A tyrosine on a loop of the cyanobacterial XisI protein marks this binding site. It lies between a phenylalanine and a leucine, with an acidic stretch on one side and a short helix on the other. The binder was a 113-residue nanobody.

Target: MDSLDNYYEVIKSILVEYAKLPYAHGKLERKLVIGEDRRNYVLLTVGELKGKRVHSCIVHLEVVGDKIWIHEDGLEDGITDDLLRAGIPQNKIVLGFYLPHIRRYTEFAVN

Starting nanobody: QVQLQESGGGLVQAGGSLRLSCAASGNTSGIKNMGWYRQAPGKEREFVAAIYGNGLTAYADSVKGRFTISRDNAKNTVYLQMNSLKPEDTAVYYCASDNEEYWGQGTQVTVSS

Predicted complex (target, then binder):
């Protein structure tokens, strides 16, 4: 299994579990969207709350080269610990939500 | 539109502590990324610390171990606890958000020897 296939299985497994979580208010749901090339993974909140349409990105991960870029992470405790527990090394994770000059001050990859 | 307001600056003796606050107001629902920068007279603005919505932090080497950034998401407020202050920490401290799109007006920190 190459790294792309391994990343697919890891990311899908993690995000499917988040997508199953119920909302307290039954008009909201989570949707997992996976790109056909297995590189982009988007977890959305969609639906209605108090009469207003809700559509927002909870998580956006992208596999670029041999690394997983985190473009958006709206989970309360973040997704990085889930990735680490699943065996993804810190040097294969890029915090895409930080500007490049900030990333070097983290324990994750710069690019 | 987002407005950032810093507070907590002042004059302090070397070795002392200060706590800066930055309150965000306006259309704050999309703010995920907040941080602190500083600029001493005649120098370029430099990065100090950042915190993302999931709690992940970054610190410049010159402040790591002495400064702590934290946030209160319910108040849309970020804090910078500055301990073991040195004269070289003297600067105007700026709050920034959304990948440096929004900036506060700054708060002066002066550390006397």

Residues are numbered sequentially along each chain, without an antibody numbering scheme, and all edits were in the binder. Every structure and effect described here was computed, and none was confirmed by experiment. Each variant was built from, and compared with, the best design up to that point, called the working design.

## Variant 1: Ile31→Val and Ala50→Ile

Ile31, in CDR1, had no steady contact, while Ala50, in CDR2, lay against the site's central tyrosine, target Tyr98. Incorporating both edits was predicted to boost affinity, and this became the working design.

Val31 stayed clear of the target, and Ile50 still met Tyr98. Binder Asn99 gained a hydrogen bond to the target's Phe97 backbone, while binder Asn33 and Tyr37 each lost a contact. The larger isoleucine may have fitted the aromatic ring better, but neither edit was tested alone.

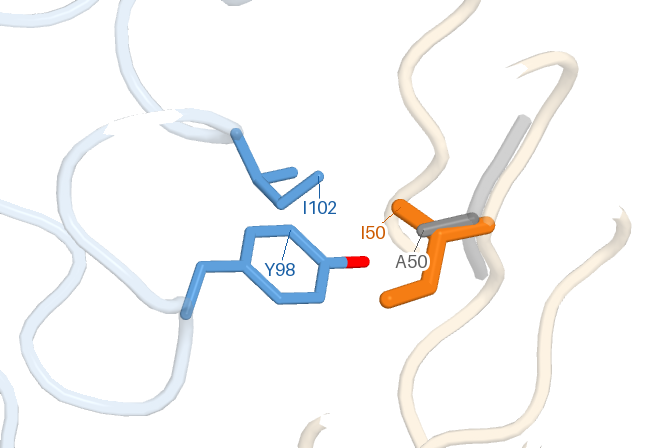
Ala50→Ile beside target Tyr98 and Ile102, with the old side chain gray, the new one orange and target residues blue. In every panel, a dashed line is a polar contact in that particular model; the text goes by what most predictions agree on, which may be fewer bonds.

## Variant 2: Tyr59→Val and Asn99→Met

Tyr59, in CDR2, only grazed target Tyr105. Asn99, in CDR3, bonded to the target's Phe97 backbone and rested on its Leu99. With both edits, binding was expected to stay level.

Met99 kept the Leu99 contact without the hydrogen bond, and Val59 remained peripheral. That bond was apparently dispensable, or offset by small shifts elsewhere.

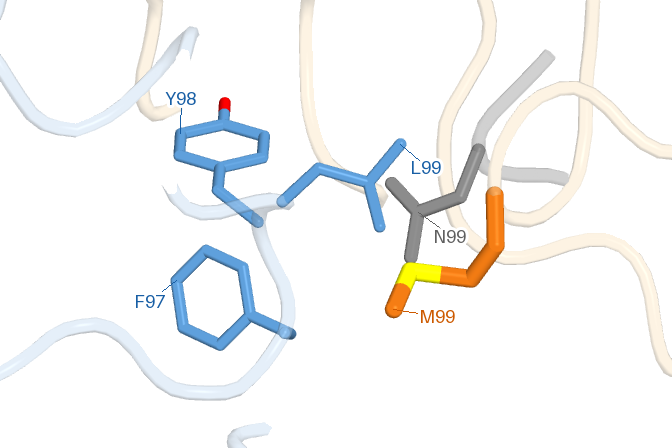
Asn99→Met with target Phe97, Tyr98 and Leu99.

## Variant 3: Ile50→Val and Tyr52→Met

Ile50 touched target Tyr98. Tyr52, also in CDR2, hydrogen-bonded to target Glu72 and the Asp73 backbone, packed against Asp73, Phe97 and Tyr98, and bonded to Tyr98 through its own backbone. The prediction made this pair a heavy loser for binding.

Val50 and Met52 preserved the contacts with the aromatic residues, but position 52 no longer reached Glu72 or Asp73. Methionine's lack of a hydroxyl was a likely cause, although the smaller valine may have contributed.

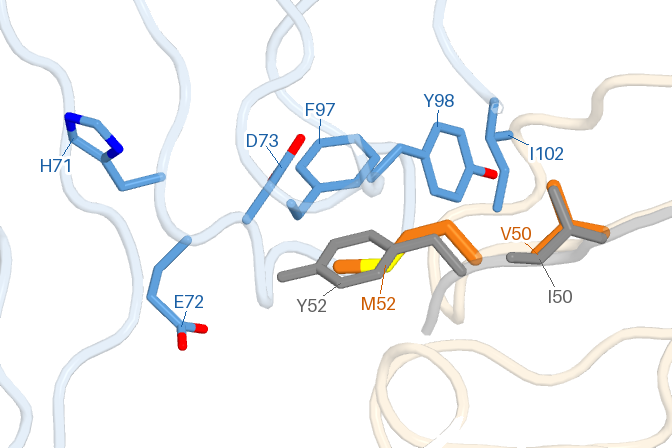
Tyr52→Met and Ile50→Val near target Glu72, Asp73, Phe97 and Tyr98.

## Variant 4: Asn33→Met

Asn33, in CDR1, hydrogen-bonded to the backbone of target Phe97. The edit was classified computationally as affinity-reducing.

Met33 lay against target Phe97 and Tyr98, but its hydrogen bond was gone, as was that of binder Asn99. An exposed backbone group needs a polar partner, and extra nonpolar contact probably could not replace one.

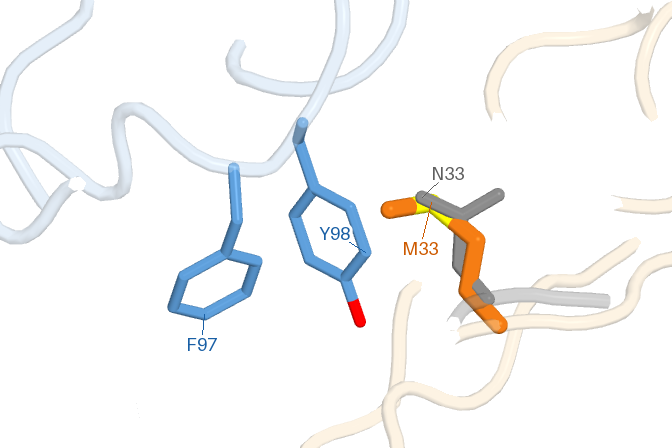
Asn33→Met beside target Phe97 and Tyr98.

## Variant 5: Asn54→Ser and Tyr59→Met

Asn54, in CDR2, hydrogen-bonded to target Asp73 and touched both it and Gly78, while Tyr59 brushed target Tyr105. The modelled outcome was no real change in binding.

Ser54 only skimmed the target loop from Leu75 to Gly78, and Met59 stayed marginal. The asparagine's bond evidently added little, perhaps because water competes well at an interface's edge.

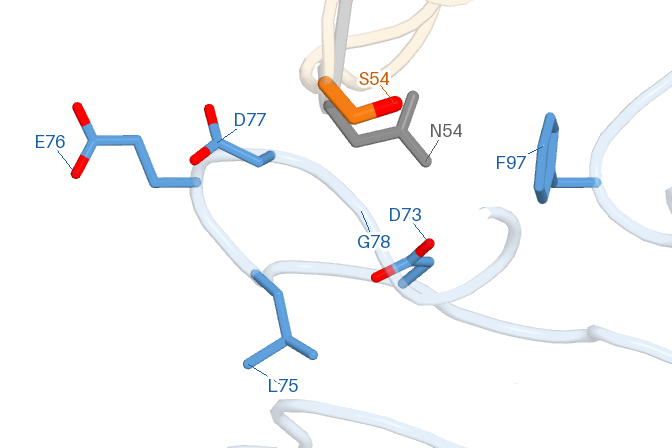
Asn54→Ser beside target Asp73 and the loop from Leu75 to Gly78.

## Variant 6: Ile51→Leu and Asn54→Pro

Ile51, in CDR2, had just a glancing contact with target Tyr98, and Asn54 engaged target Asp73 and Gly78. Put simply, these edits were predicted to make the binder stick less tightly.

Leu51 remained marginal, and Pro54 met target Glu76 instead. Binder Asn33 lost its hydrogen bond, and binder Leu56 shifted from target Leu95 to Phe97. Since serine had been tolerated at 54, proline's rigid backbone may have distorted the loop, though Leu51 could also have been responsible.

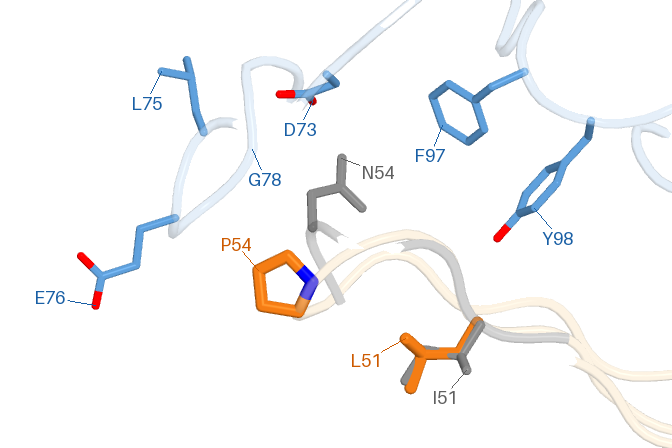
Asn54→Pro and Ile51→Leu with target Asp73, Glu76, Gly78 and Tyr98.

## Variant 7: Lys32→Asn and Glu100→Trp

Lys32, in CDR1, formed a salt bridge with target Glu72. Glu100, in CDR3, touched target Leu99 and hydrogen-bonded to His101. Incorporating both edits was predicted to reduce affinity sharply.

Asn32 hardly reached Glu72, Trp100 lay on Leu99 and His101 with no hydrogen bond, and binder Asn99 lost its backbone bond. Polar pairings had been lost on both flanks, and this variant could not show which mattered.

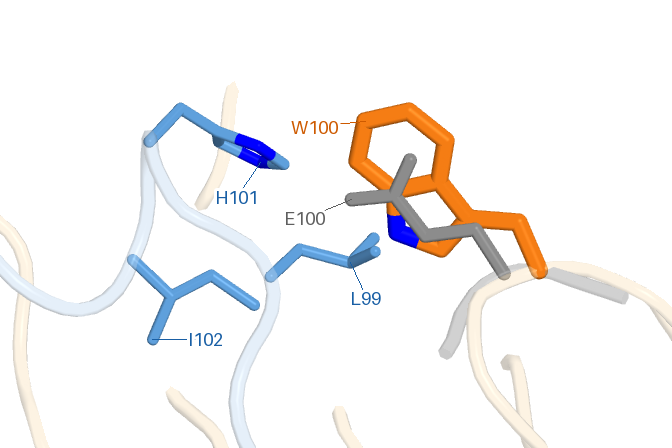
Glu100→Trp with target Leu99, His101 and Ile102.

## Variant 8: Tyr52→Phe

Tyr52 spanned the target's Glu72 and Asp73 and its aromatic pair, Phe97 and Tyr98. With this edit, binding was expected to decrease greatly.

Phe52 kept the aromatic packing but made no hydrogen bonds, and binder Asn33 and Asn99 lost theirs to the target's Phe97 backbone. Only a hydroxyl had been removed, so that group probably anchored the ring and helped hold neighbouring residues in register.

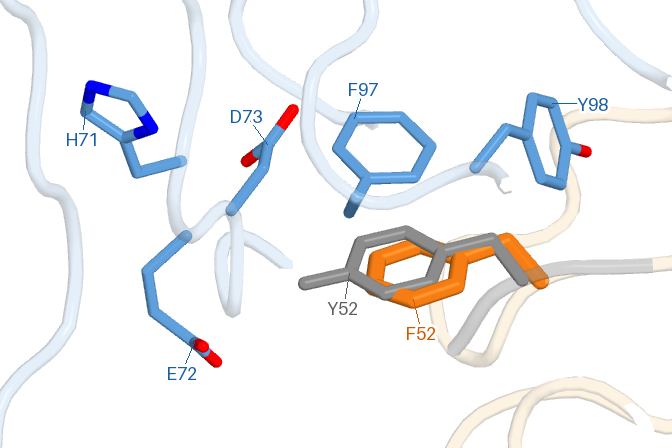
Tyr52→Phe among target Glu72, Asp73, Phe97 and Tyr98.

## Variant 9: Lys32→Asn and Asn99→Ser

Lys32 paired with target Glu72, and Asn99 engaged target Phe97 and Leu99. By prediction, these edits were neutral for binding.

The salt bridge and the backbone hydrogen bond both disappeared, while Ser99 still touched Leu99. Neither interaction seemed essential, which made Glu100→Trp the likelier cause of the loss in variant 7.

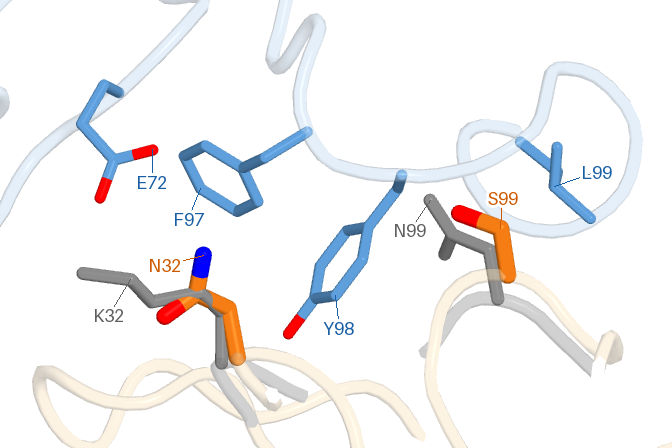
Asn99→Ser and Lys32→Asn with target Glu72, Phe97 and Leu99.

## Variant 10: Tyr52→Leu

Tyr52 supplied both ring packing on target Phe97 and Tyr98 and hydrogen bonds to Glu72 and Asp73. The computed classification for this edit was strongly affinity-reducing.

No reliable bound arrangement emerged, so new contacts could not be read. Leucine has neither the reach nor the hydroxyl of tyrosine, which plausibly accounted for the loss.

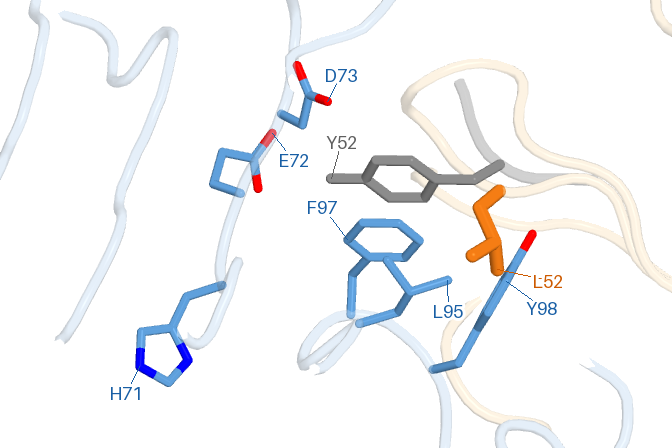
Tyr52→Leu laid onto the earlier design's pose, near target Glu72, Asp73, Phe97 and Tyr98.

## Variant 11: Ala58→Val

Ala58, in CDR2, rested against Tyr105 on the target's helix. The predicted outcome was essentially unchanged binding.

Val58 reached target Tyr98, Ile102 and Thr106 as well as Tyr105. There was evidently room for a branched side chain, but the contacts did not explain why filling it brought no benefit.

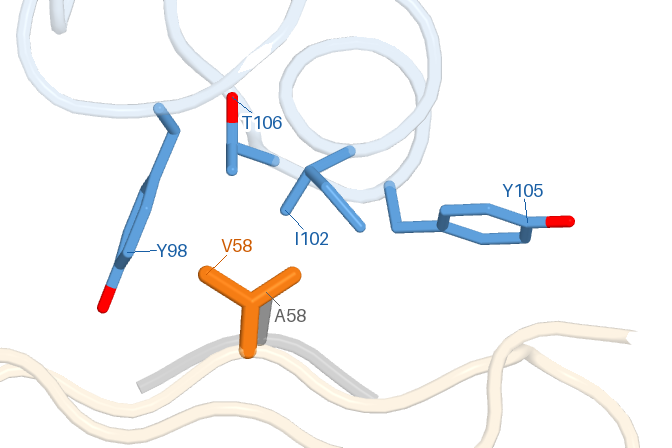
Ala58→Val among target Tyr98, Ile102, Tyr105 and Thr106.

## Variant 12: Gly53→Arg

Gly53, in CDR2, had no steady contact with the target. This edit was predicted to make the binder stick more tightly, and it joined the working design.

Arg53 formed a salt bridge with target Glu72 and packed against Gly74, with no other contact lost. A long, positively charged side chain probably suited this acidic stretch, which glycine had left unused.

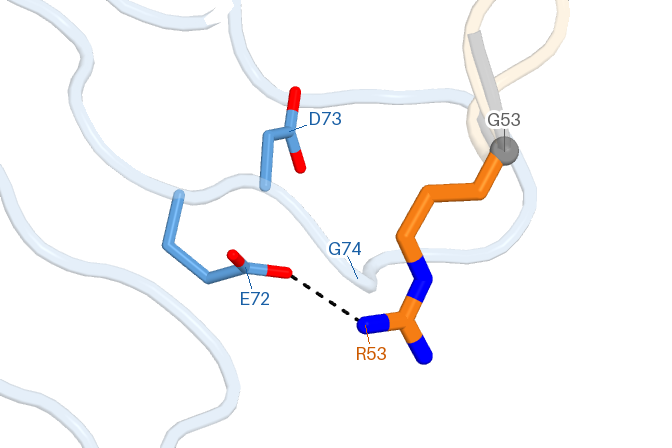
Gly53→Arg beside target Glu72, Asp73 and Gly74.

## Variant 13: Gly55→Arg and Glu101→Asp

Neither Gly55, in CDR2, nor Glu101, in CDR3, touched the target steadily. Incorporating both edits was predicted to leave affinity about the same.

Arg55 made a salt bridge with target Asp73 and bonded to its backbone, while Asp101 stayed out of contact. Binder Arg53 also gained a hold on Asp73, but binder Asn54 lost its contacts there and with Gly78. One set of partners may simply have replaced another.

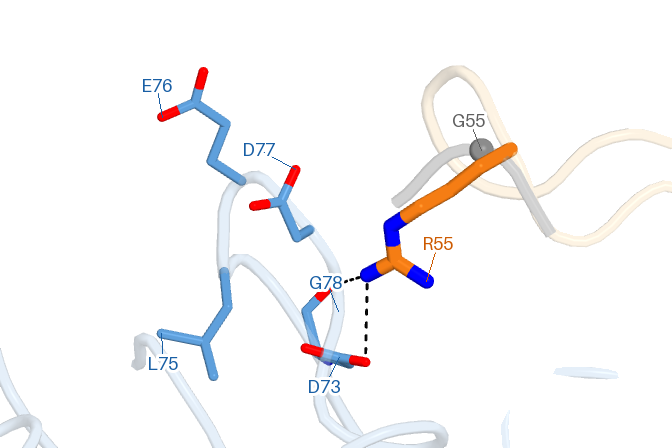
Gly55→Arg beside target Asp73 and the loop from Leu75 to Gly78.

## Variant 14: Asn54→Gly and Ala58→Pro

Asn54 met target Asp73 and Gly78, and Ala58 met target Tyr105. With both edits, binding was expected to decrease.

Gly54 had no steady contact, whereas Pro58 touched the same target residues that valine had. Earlier replacements at both positions had been tolerated, so altered backbone behaviour was a plausible cause: glycine loosens a chain and proline constrains it. The two effects could not be separated.

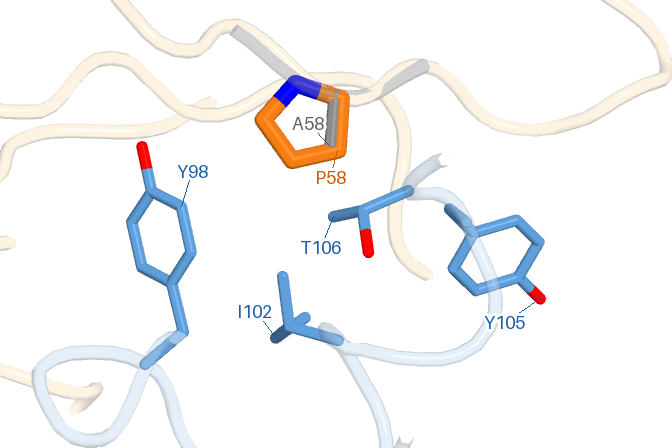
Ala58→Pro among target Tyr98, Ile102, Tyr105 and Thr106.

## Variant 15: Tyr52→Leu and Leu56→Arg

Tyr52 linked the target's acidic and aromatic residues. Leu56, in CDR2, packed on target Thr80 and Leu95 and bonded to Tyr98 through its backbone. The prediction made this pair a loser for binding.

Leu52 retained only packing on Phe97 and Tyr98. Arg56 touched both and hydrogen-bonded to Thr80, but left Leu95, and binder Arg53 lost its salt bridge. The missing tyrosine could explain the loss, leaving the effect of Arg56 uncertain.

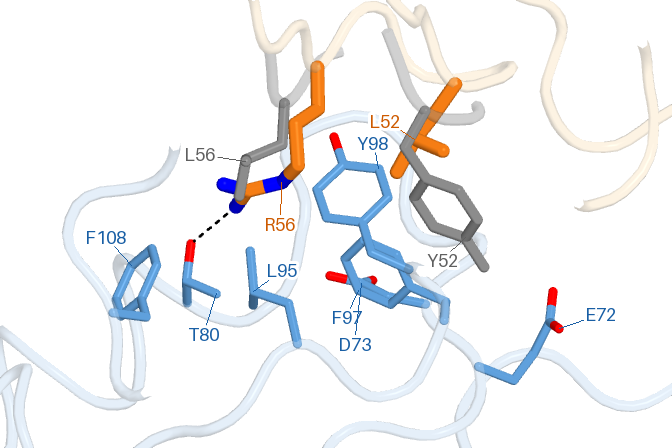
Leu56→Arg and Tyr52→Leu with target Glu72, Thr80, Leu95, Phe97 and Tyr98.

## Variant 16: Ile50→Val and Tyr52→Gln

Ile50 lay on target Tyr98, beside Tyr52 and its bonds to target Glu72 and Asp73. This pair was classified computationally as affinity-reducing.

Val50 still touched Tyr98, and Gln52 kept the packing on Phe97 and Tyr98 and the backbone bond. Although polar, glutamine engaged neither acidic residue, suggesting that tyrosine's length and geometry mattered too. Any share due to valine remained unresolved.

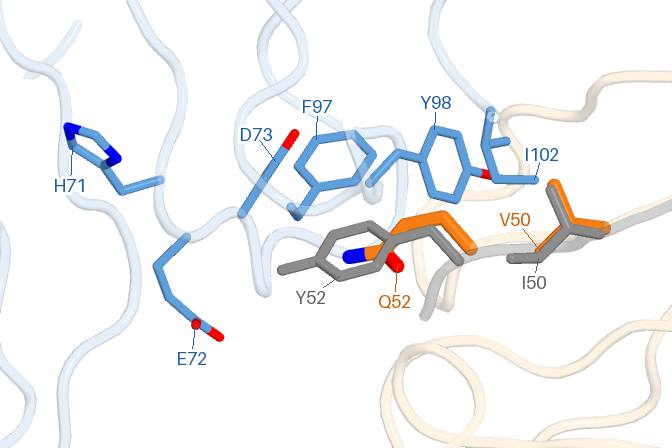
Tyr52→Gln and Ile50→Val near target Glu72, Asp73, Phe97 and Tyr98.

## Variant 17: Tyr52→Leu and Tyr59→Asn

Tyr52 sat at the heart of the interface, against target Glu72, Asp73, Phe97 and Tyr98, while Tyr59 grazed target Tyr105. The modelled outcome was a large loss of binding.

Leu52 touched only Phe97, and Asn59 remained peripheral. Binder Asn33 lost its hydrogen bond and Arg53 its salt bridge. As with leucine in variant 15, removing Tyr52 seemed to unsettle its neighbours.

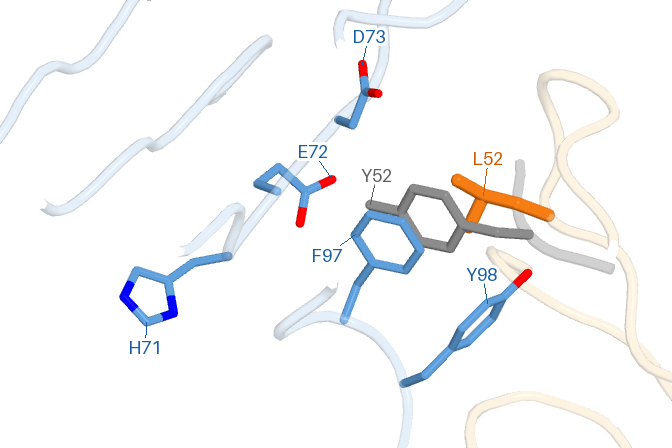
Tyr52→Leu with target Glu72, Asp73, Phe97 and Tyr98.

## Variant 18: Gly55→Arg and Thr57→Pro

Gly55 had no steady contact, and Thr57, also in CDR2, only brushed target Tyr98. These edits were predicted to make the binder stick more tightly, and both entered the working design.

Arg55 formed a salt bridge with target Asp73, bonded to the backbones of Asp73 and Leu75, and packed along Asp77 and Gly78. Binder Arg53 again gained contacts with Asp73 as Asn54 withdrew. Pro57 hardly touched the target, but it may have stiffened the loop and positioned Arg55, which had brought no gain in variant 13. Proline was never tried alone here, so the credit belonged to the pair.

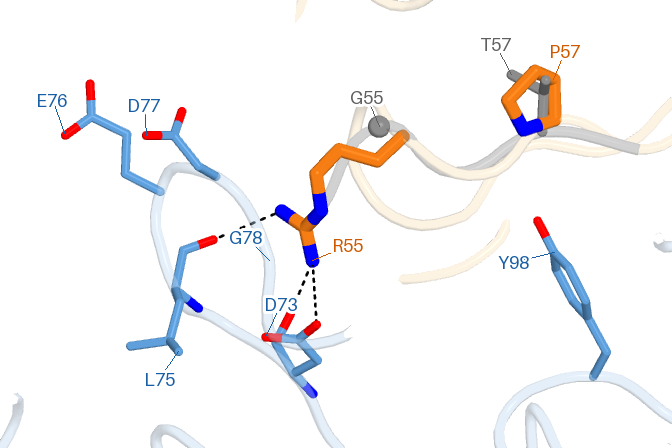
Gly55→Arg and Thr57→Pro with target Asp73, Leu75, Asp77, Gly78 and Tyr98.

## What the target wants

The best design overall was variant 18, carrying Ile31→Val, Ala50→Ile, Gly53→Arg, Gly55→Arg and Thr57→Pro. Its interface was modelled with confidence, and its predicted binding was far better than that of the starting nanobody.

Final nanobody: QVQLQESGGGLVQAGGSLRLSCAASGNTSGVKNMGWYRQAPGKEREFVAIIYRNRLPAYADSVKGRFTISRDNAKNTVYLQMNSLKPEDTAVYYCASDNEEYWGQGTQVTVSS

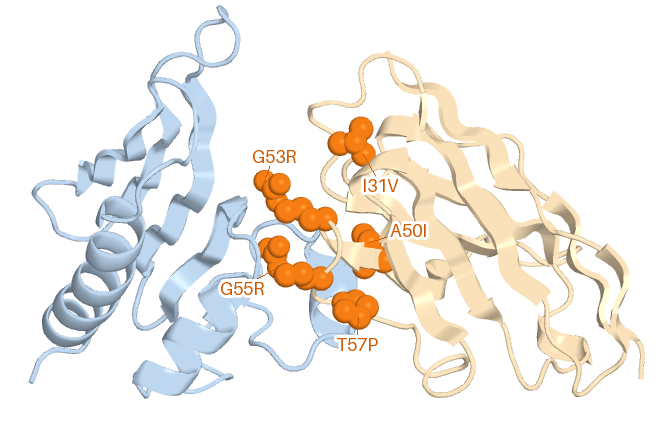
The whole final complex, with the target pale blue, the binder pale orange and the side chains that differ from the start as orange spheres.

The predictions favored an interface built around binder Tyr52, with its ring on target Phe97 and Tyr98 and its hydroxyl toward Glu72 and Asp73. Nonpolar binder side chains surrounded it: Ile50 on target Tyr98, Leu56 on Leu95, Phe97 and Phe108, and framework Phe47 on Ile102 and Tyr105. The target's acidic stretch suited arginine at binder position 53, and at 55 when accompanied by Pro57. The predictions also favored keeping binder Asn33 as a polar partner for the target's Phe97 backbone and, less certainly, Glu100 for its His101.

Binder positions 32, 59 and 99 appeared tolerant, and added bulk at 58 brought no predicted gain. The predictions argued against methionine at 33 and, on evidence from paired edits only, tryptophan at 100, proline or glycine at 54, and proline at 58. Above all, they argued against replacing Tyr52, since every variant that did so was predicted to bind less well.